Q: How does a binder grip a site where oily side chains lie among polar ones, spread over helices and loops? The target is a DUF739 family protein and the binder a nanobody, numbered sequentially along its chain.

Target: MGFDYAKLKGRITEIYGSQSEFAKAMELSERSISLKLNGRVPFSQPEISRALALLNLDVTQASDYFFALKVQ

Starting nanobody: QVQLQESGGGLVQAGGSLRLSCAASGYTVSSIAMAWYRQAPGKEREFVAAIMSNGGTYYADSVKGRFTISRDNAKNTVYLQMNSLKPEDTAVYYCAAVPEEGGYQPLYWGQGTQVTVSS

Here is the predicted structure of the unmutated complex.
Amino acid sequence: MGFDYAKLKGRITEIYGSQSEFAKAMELSERSISLKLNGRVPFSQPEISRALALLNLDVTQASDYFFALKVQ
Amino acid sequence: QVQLQESGGGLVQAGGSLRLSCAASGYTVSSIAMAWYRQAPGKEREFVAAIMSNGGTYYADSVKGRFTISRDNAKNTVYLQMNSLKPEDTAVYYCAAVPEEGGYQPLYWGQGTQVTVSS
């Protein structure tokens, strides 16, 4: 059972148009962002905080974007 | 392998309080986040609260203001203080660890502890 990043991916597309542009804003490689969004590498607290700010999300919305679980 | 053991569950009357504990042990206890999830019969496992390695906390809207997640690094233990309990809080509560180093499974799970809130 892993994290479901579907909502996060949708928001990234809405705000940045692509994961490549989001990776630039996050100051991370495209590979790093791909690994995180595929559930292979977790987001750290500073990365979650930066992502929320870049995506115009409040801390109260973090659970829906970063802690939702995949339906098994 | 990280091993997680939840404790502190039980039967409590509505309006009451419980404190859950999650003790981590094993190969590594370094985690980027520790979290509580819960699962009621016939429902999907849902997020309750998380505490990040830097101390930041996140809560589900349904528990915000009533539940508090905290950590005692000396004891390698995470707590969930649950106040003003309601019958809808009845569930098995699972502790989860998100390891700092990557892998194919981003979470390690405990066995769960039953919380039952009677009206």

A: It has to cover nonpolar surface without crowding it or leaving buried polar groups unpaired. All the structures and binding effects here come from computation, not measurement. Each round alters the best design so far, called the template.

Q: Is the A50V variant predicted to be the better binder?

A: No, it is predicted to be far worse. A50, in CDR2, rests against the target's F67, and with valine no reliable complex emerges. The space may be too tight for a larger side chain.

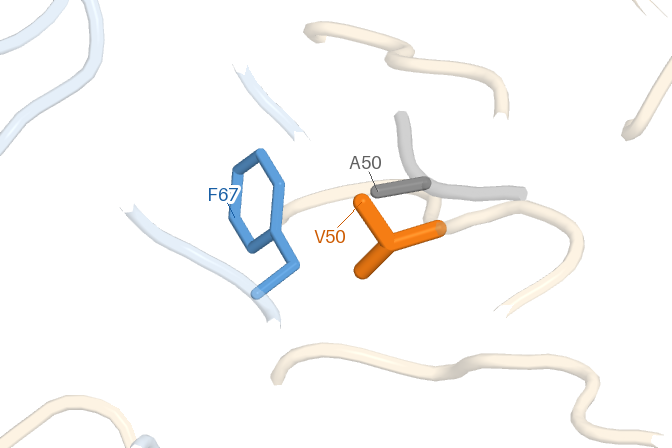
A50V beside target F67, with the old side chain gray, the new one orange and the target blue. These views use one predicted model apiece and draw its polar contacts as dashes; the description keeps to bonds found in a majority of the models.

Q: How does M52Y affect recognition of the target?

A: Predicted recognition suffers badly. M52 contacts target Q45 and F67, whereas the tyrosine variant cannot be placed with confidence. Its rigid ring and hydroxyl may fit poorly among this template's side chains.

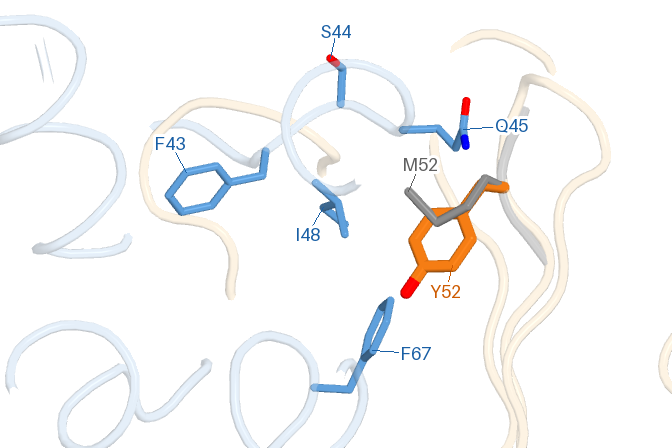
M52Y laid onto the earlier design's pose, with target Q45, I48 and F67.

Q: Tell me what Y58R+G103D does to affinity.

A: It sharply lowers predicted affinity. Y58 covers the target's nonpolar I48, V59, A62 and F67, while G103 only grazes target G39 and R40. A charge probably suits that oily patch poorly, but the variant's placement is uncertain and either substitution could be responsible.

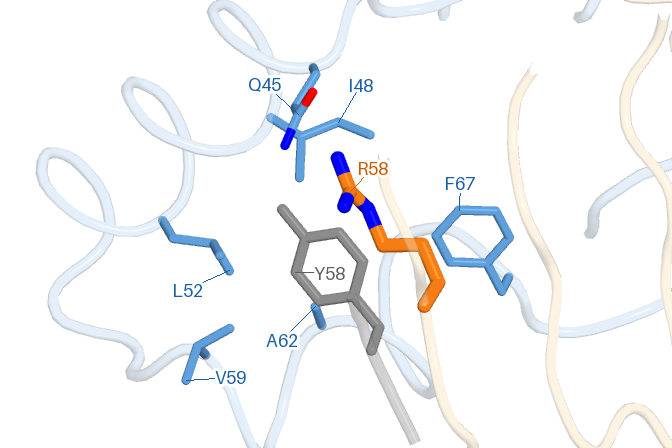
Y58R with target I48, V59, A62 and F67.

Q: How would you characterise the impact of Y58M+P106S on the bound state?

A: The modelled bound state is destabilised, and its geometry is unclear. P106 has no consistent target contact, so suspicion falls on trading the broad Y58 ring for a flexible chain, though losing proline could also loosen CDR3.

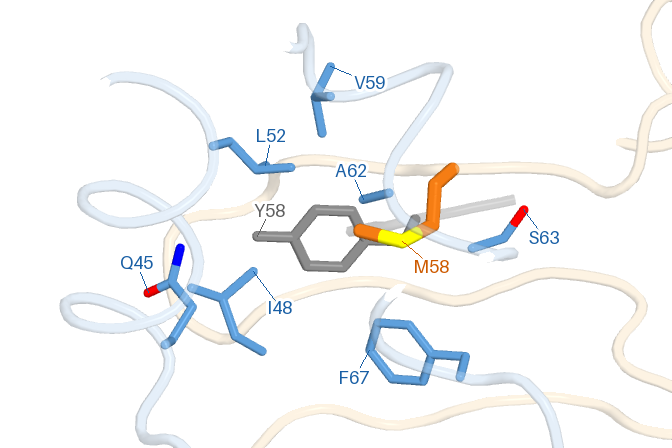
Y58M with target I48, V59, A62 and F67.

Q: Does M52F+Y58F sacrifice binding strength?

A: No, predicted strength improves greatly, and this becomes the template. F52 keeps methionine's contacts with target Q45 and F67 and adds S44 and I48. F58 stays on target I48, A62 and F67, exchanging V59 for Q45, and binder D61 now meets target T60. The phenyl rings plausibly cover the nonpolar patch more fully, though this round cannot divide the credit.

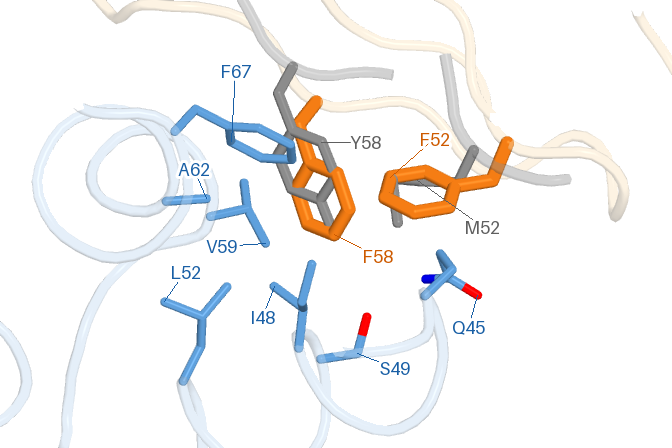
M52F+Y58F with target Q45, I48, A62 and F67.

Q: Would swapping the template for N54S+F58Q improve our hit?

A: No, it is a large predicted setback, with no dependable bound arrangement. Serine may be too short to keep N54's hydrogen bond to target Q45, and glutamine puts a polar amide where F58 covers target I48 and F67.

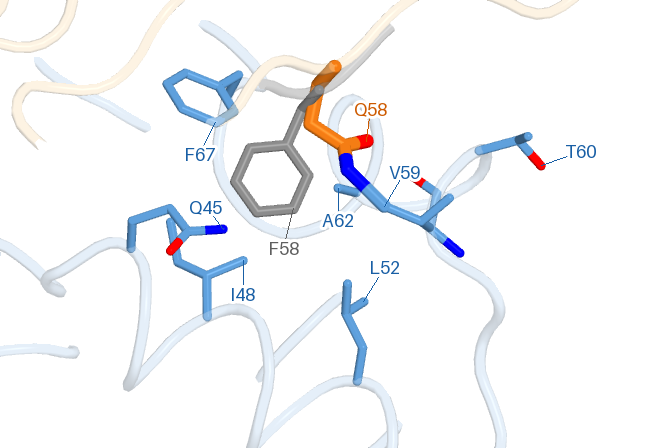
F58Q with target Q45, I48, A62 and F67.

Q: Is F52M alone predicted to give a better binder?

A: No, a much worse one. Methionine retains target Q45 but loses S44, I48 and F67. This isolates position 52: in this template, F58 without the F52 ring does not sustain the gain.

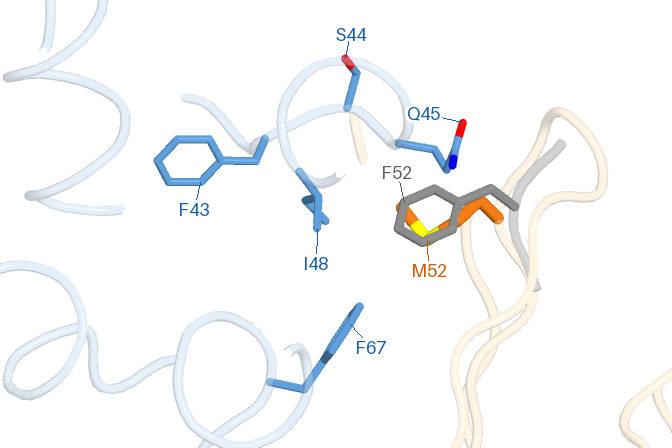
F52M with target S44, Q45, I48 and F67.

Q: Help me understand what A50W+F52N does to recognition.

A: Recognition is expected to suffer severely, and the variant finds no convincing placement. Both original residues touch target F67. Tryptophan may overcrowd it, while asparagine gives up aromatic coverage.

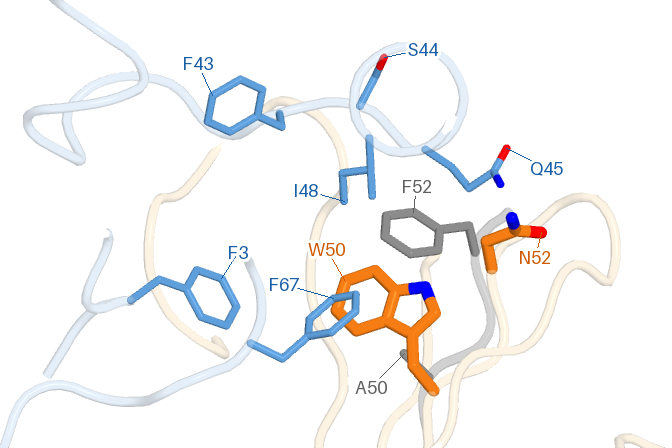
A50W+F52N with target F3, Q45, I48 and F67.

Q: What does F52S+F58N do to affinity?

A: Computed affinity drops steeply. Small polar groups replace both rings over target I48 and F67, presumably leaving that surface poorly covered, although the new contacts cannot be trusted.

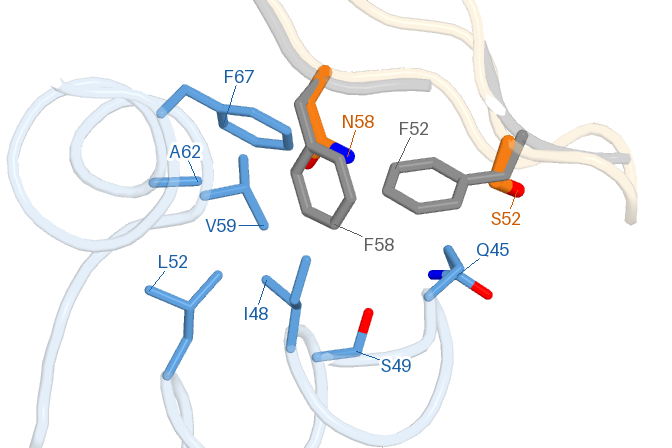
F52S+F58N laid onto the earlier design's pose, with target Q45, I48 and F67.

Q: What is the impact of Y59L on the bound state?

A: It is essentially unaltered in the prediction, so the template stays. Tyrosine and leucine alike only brush target T60, suggesting that position 59 contributes little despite adjoining F58.

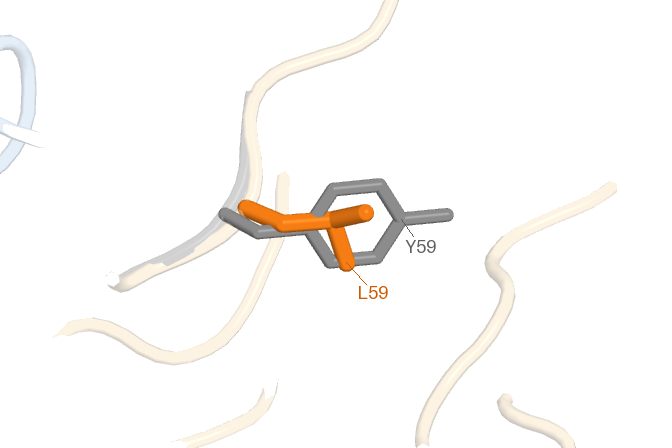
Y59L, with no target residue near enough to draw.

Q: Does N54D+G102Y cost binding strength?

A: Yes, predicted strength falls. N54's hydrogen bond to target Q45 disappears, and aspartate merely skims Q45 and P46, perhaps because its side chain cannot donate a hydrogen bond. Y102 reaches target V41 where glycine only grazes R40, but binder Y104 loses target G39, so either substitution may contribute.

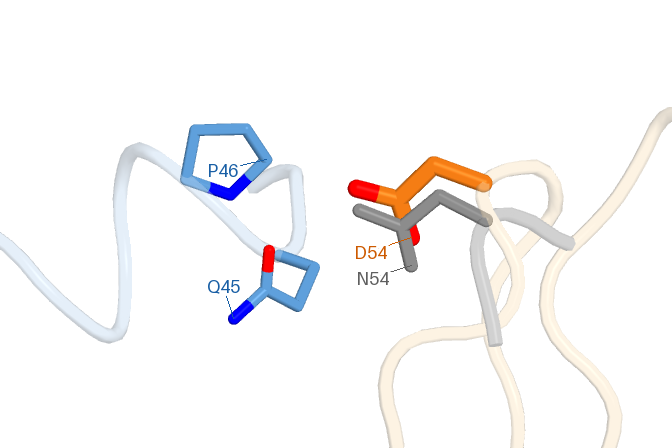
N54D with target Q45 and P46.

Q: Would moving to L107S improve our hit?

A: No, it is a predicted setback. L107, in CDR3, lies against target F3, while serine makes no lasting contact. Binder P106 picks up F3, but binder W109 loses target M1. A small polar group seems a poor partner for this nonpolar spot.

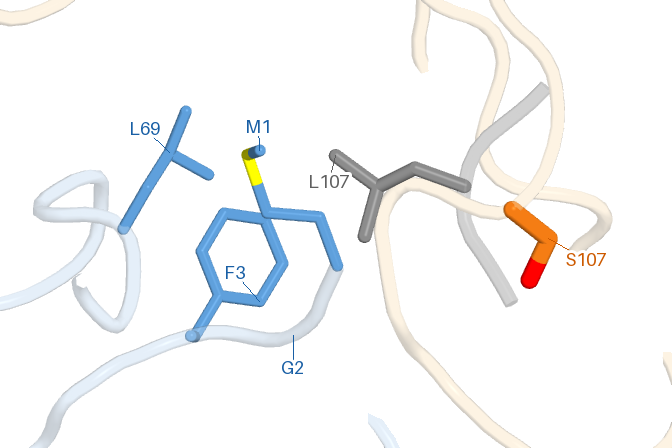
L107S with target M1, G2, F3 and L69.

Q: Is P99I predicted to be the better binder?

A: Yes, and it is carried forward. Both proline and isoleucine only graze target P42, but binder V98 gains contact with P42 while binder Y104 loses target G39. The benefit may come indirectly, through a change in CDR3 shape.

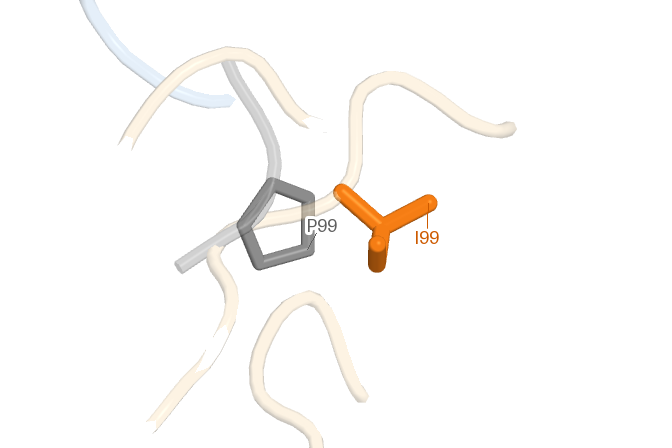
P99I, with no target residue close enough to show.

Q: How does recognition respond to E100T+P106R?

A: Predicted recognition improves, making this the template. T100 skims target R40 and P42, where glutamate skims only P42, and R106 gives up proline's contact with target F3 for a light touch on M1. Nearby, binder G103's backbone hydrogen-bonds to target R40, and binder Q105 meets target P42 and pairs backbone to backbone with G39. Binder I32 and V98 lose P42. The loop apparently settles into better hydrogen bonding, though neither substitution can be credited alone.

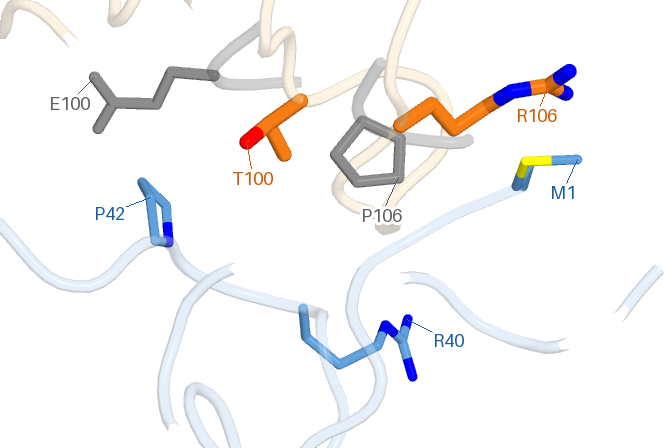
E100T+P106R with target M1, R40 and P42, the old binder laid onto the new pose.

Q: Tell me what A33V+L107P does to affinity.

A: It leaves predicted affinity about the same, and the template stands. Neither residue at 33 holds a steady contact. Proline keeps target F3 but loses G2, L69 and leucine's backbone hydrogen bond with M1. Nonpolar contact with F3 may be enough here, though the contacts don't explain why those losses cost so little.

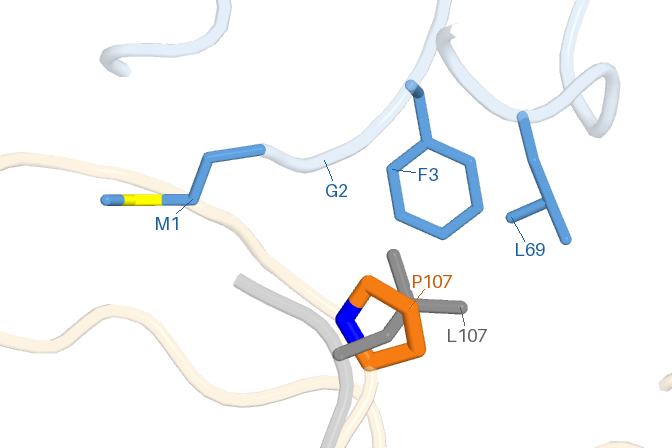
L107P with target M1, G2, F3 and L69.

Q: How does the bound state fare with A50L+F52M?

A: It is strongly destabilised in the model. L50 still touches target F67, but M52 keeps only target S44 and Q45, losing I48 and F67, and binder N54 loses its hydrogen bond to Q45. Extra bulk at 50 may disturb its neighbours just as the ring is removed.

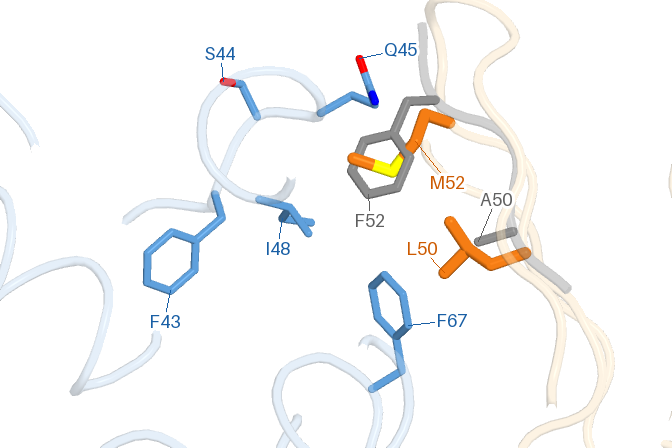
A50L+F52M with target S44, Q45, I48 and F67.

Q: Does G103S+L107W sacrifice binding strength?

A: Yes, the predicted loss is large. Tryptophan retains target G2, F3 and L69, and binder W109 gains target M1. However, the backbone hydrogen bonds from binder 103, 105 and 107 to target R40, G39 and M1, respectively, all vanish. The loop may need glycine's flexibility, less bulk at 107, or both.

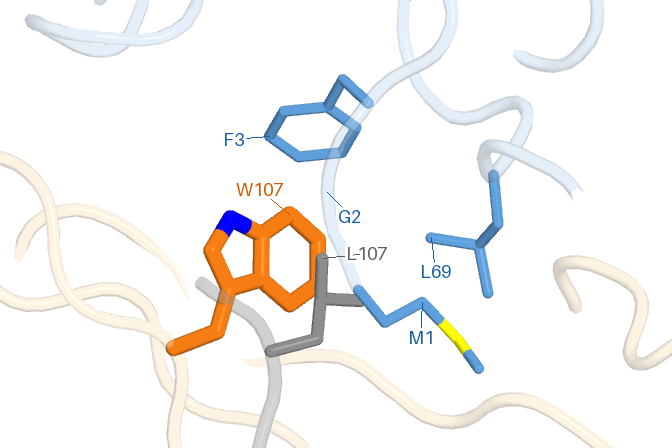
L107W with target M1, G2, F3 and L69.

Q: Would swapping the template for F52Y+G56Y be an improvement?

A: No, it is predicted to be a lateral change and is not kept. Y52 holds target Q45, I48 and F67 but loses S44, while Y56 leans on Q45, which glycine hardly reaches. Binder Q105's backbone bond shifts from target G39 to R40, and binder G103 and L107 lose theirs. Binder I32 gains target P42, and binder W109 gains target M1. Unlike in the starting design, tyrosine is tolerated at 52, perhaps because its neighbours differ.

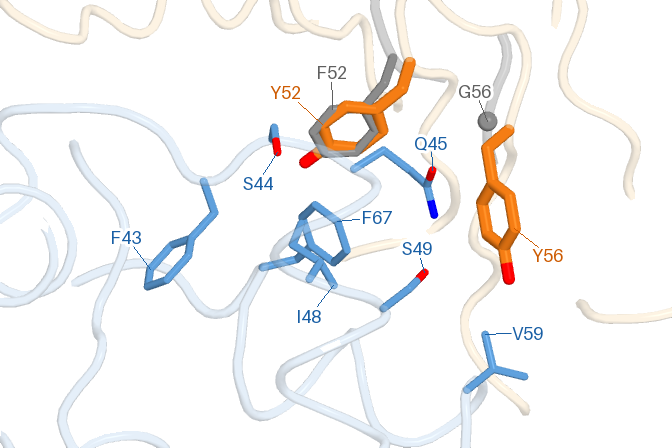
F52Y+G56Y with target S44, Q45, I48 and F67.

Q: Is F52M+Y104R predicted to bind better?

A: No, it is predicted to be comparable, and the template stays. M52 keeps target Q45 and F67 but loses S44 and I48. R104 only skirts target G39 and R40, whereas tyrosine rests on R40. The contacts don't fully explain this tolerance, though methionine holds F67 here, unlike in the other F52M rounds.

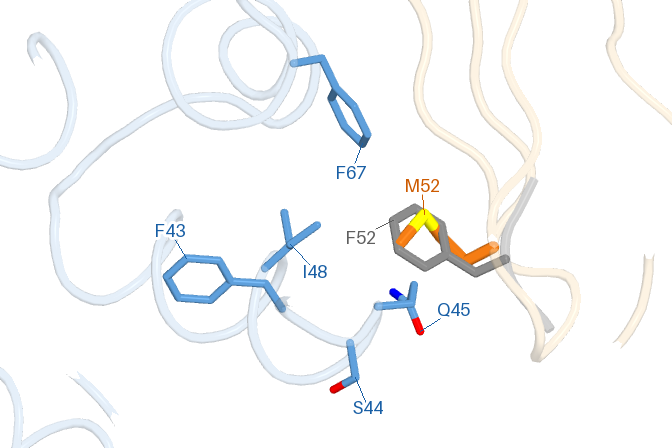
F52M with target S44, Q45, I48 and F67.

Q: Which design ranks best overall?

A: The one carrying M52F+Y58F+P99I+E100T+P106R. It is predicted to bind far better than the start, with a confidently modelled interface.

Its sequence: QVQLQESGGGLVQAGGSLRLSCAASGYTVSSIAMAWYRQAPGKEREFVAAIFSNGGTFYADSVKGRFTISRDNAKNTVYLQMNSLKPEDTAVYYCAAVITEGGYQRLYWGQGTQVTVSS

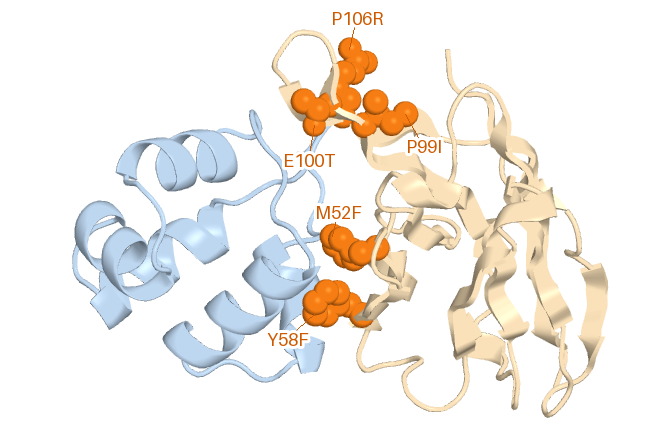
The whole final complex, target pale blue and binder pale orange, with side chains that differ from the start as orange spheres.

Q: What does this target want from a binder?

A: The predictions favor aromatic cover over target I48 and F67, supplied by phenylalanines at binder 52 and 58, with a small alanine at 50. Binder F47 also contacts F67, binder Y37 hydrogen-bonds to its backbone, and the neutral amide of binder N54 bonds to target Q45.

In CDR3, they favor a loop whose backbone can hydrogen-bond to target R40, G39 and M1, as G103, Q105 and L107 do alongside I99, T100 and R106. A moderately sized nonpolar residue at binder 107 suits target F3.

They disfavor variants with extra bulk at 50, no ring at 58, a small polar residue at 52 or 107, or G103S combined with L107W, although much of that evidence comes from paired substitutions. Methionine and tyrosine at 52 are tolerated only in some settings, so phenylalanine is the choice the predictions most consistently support.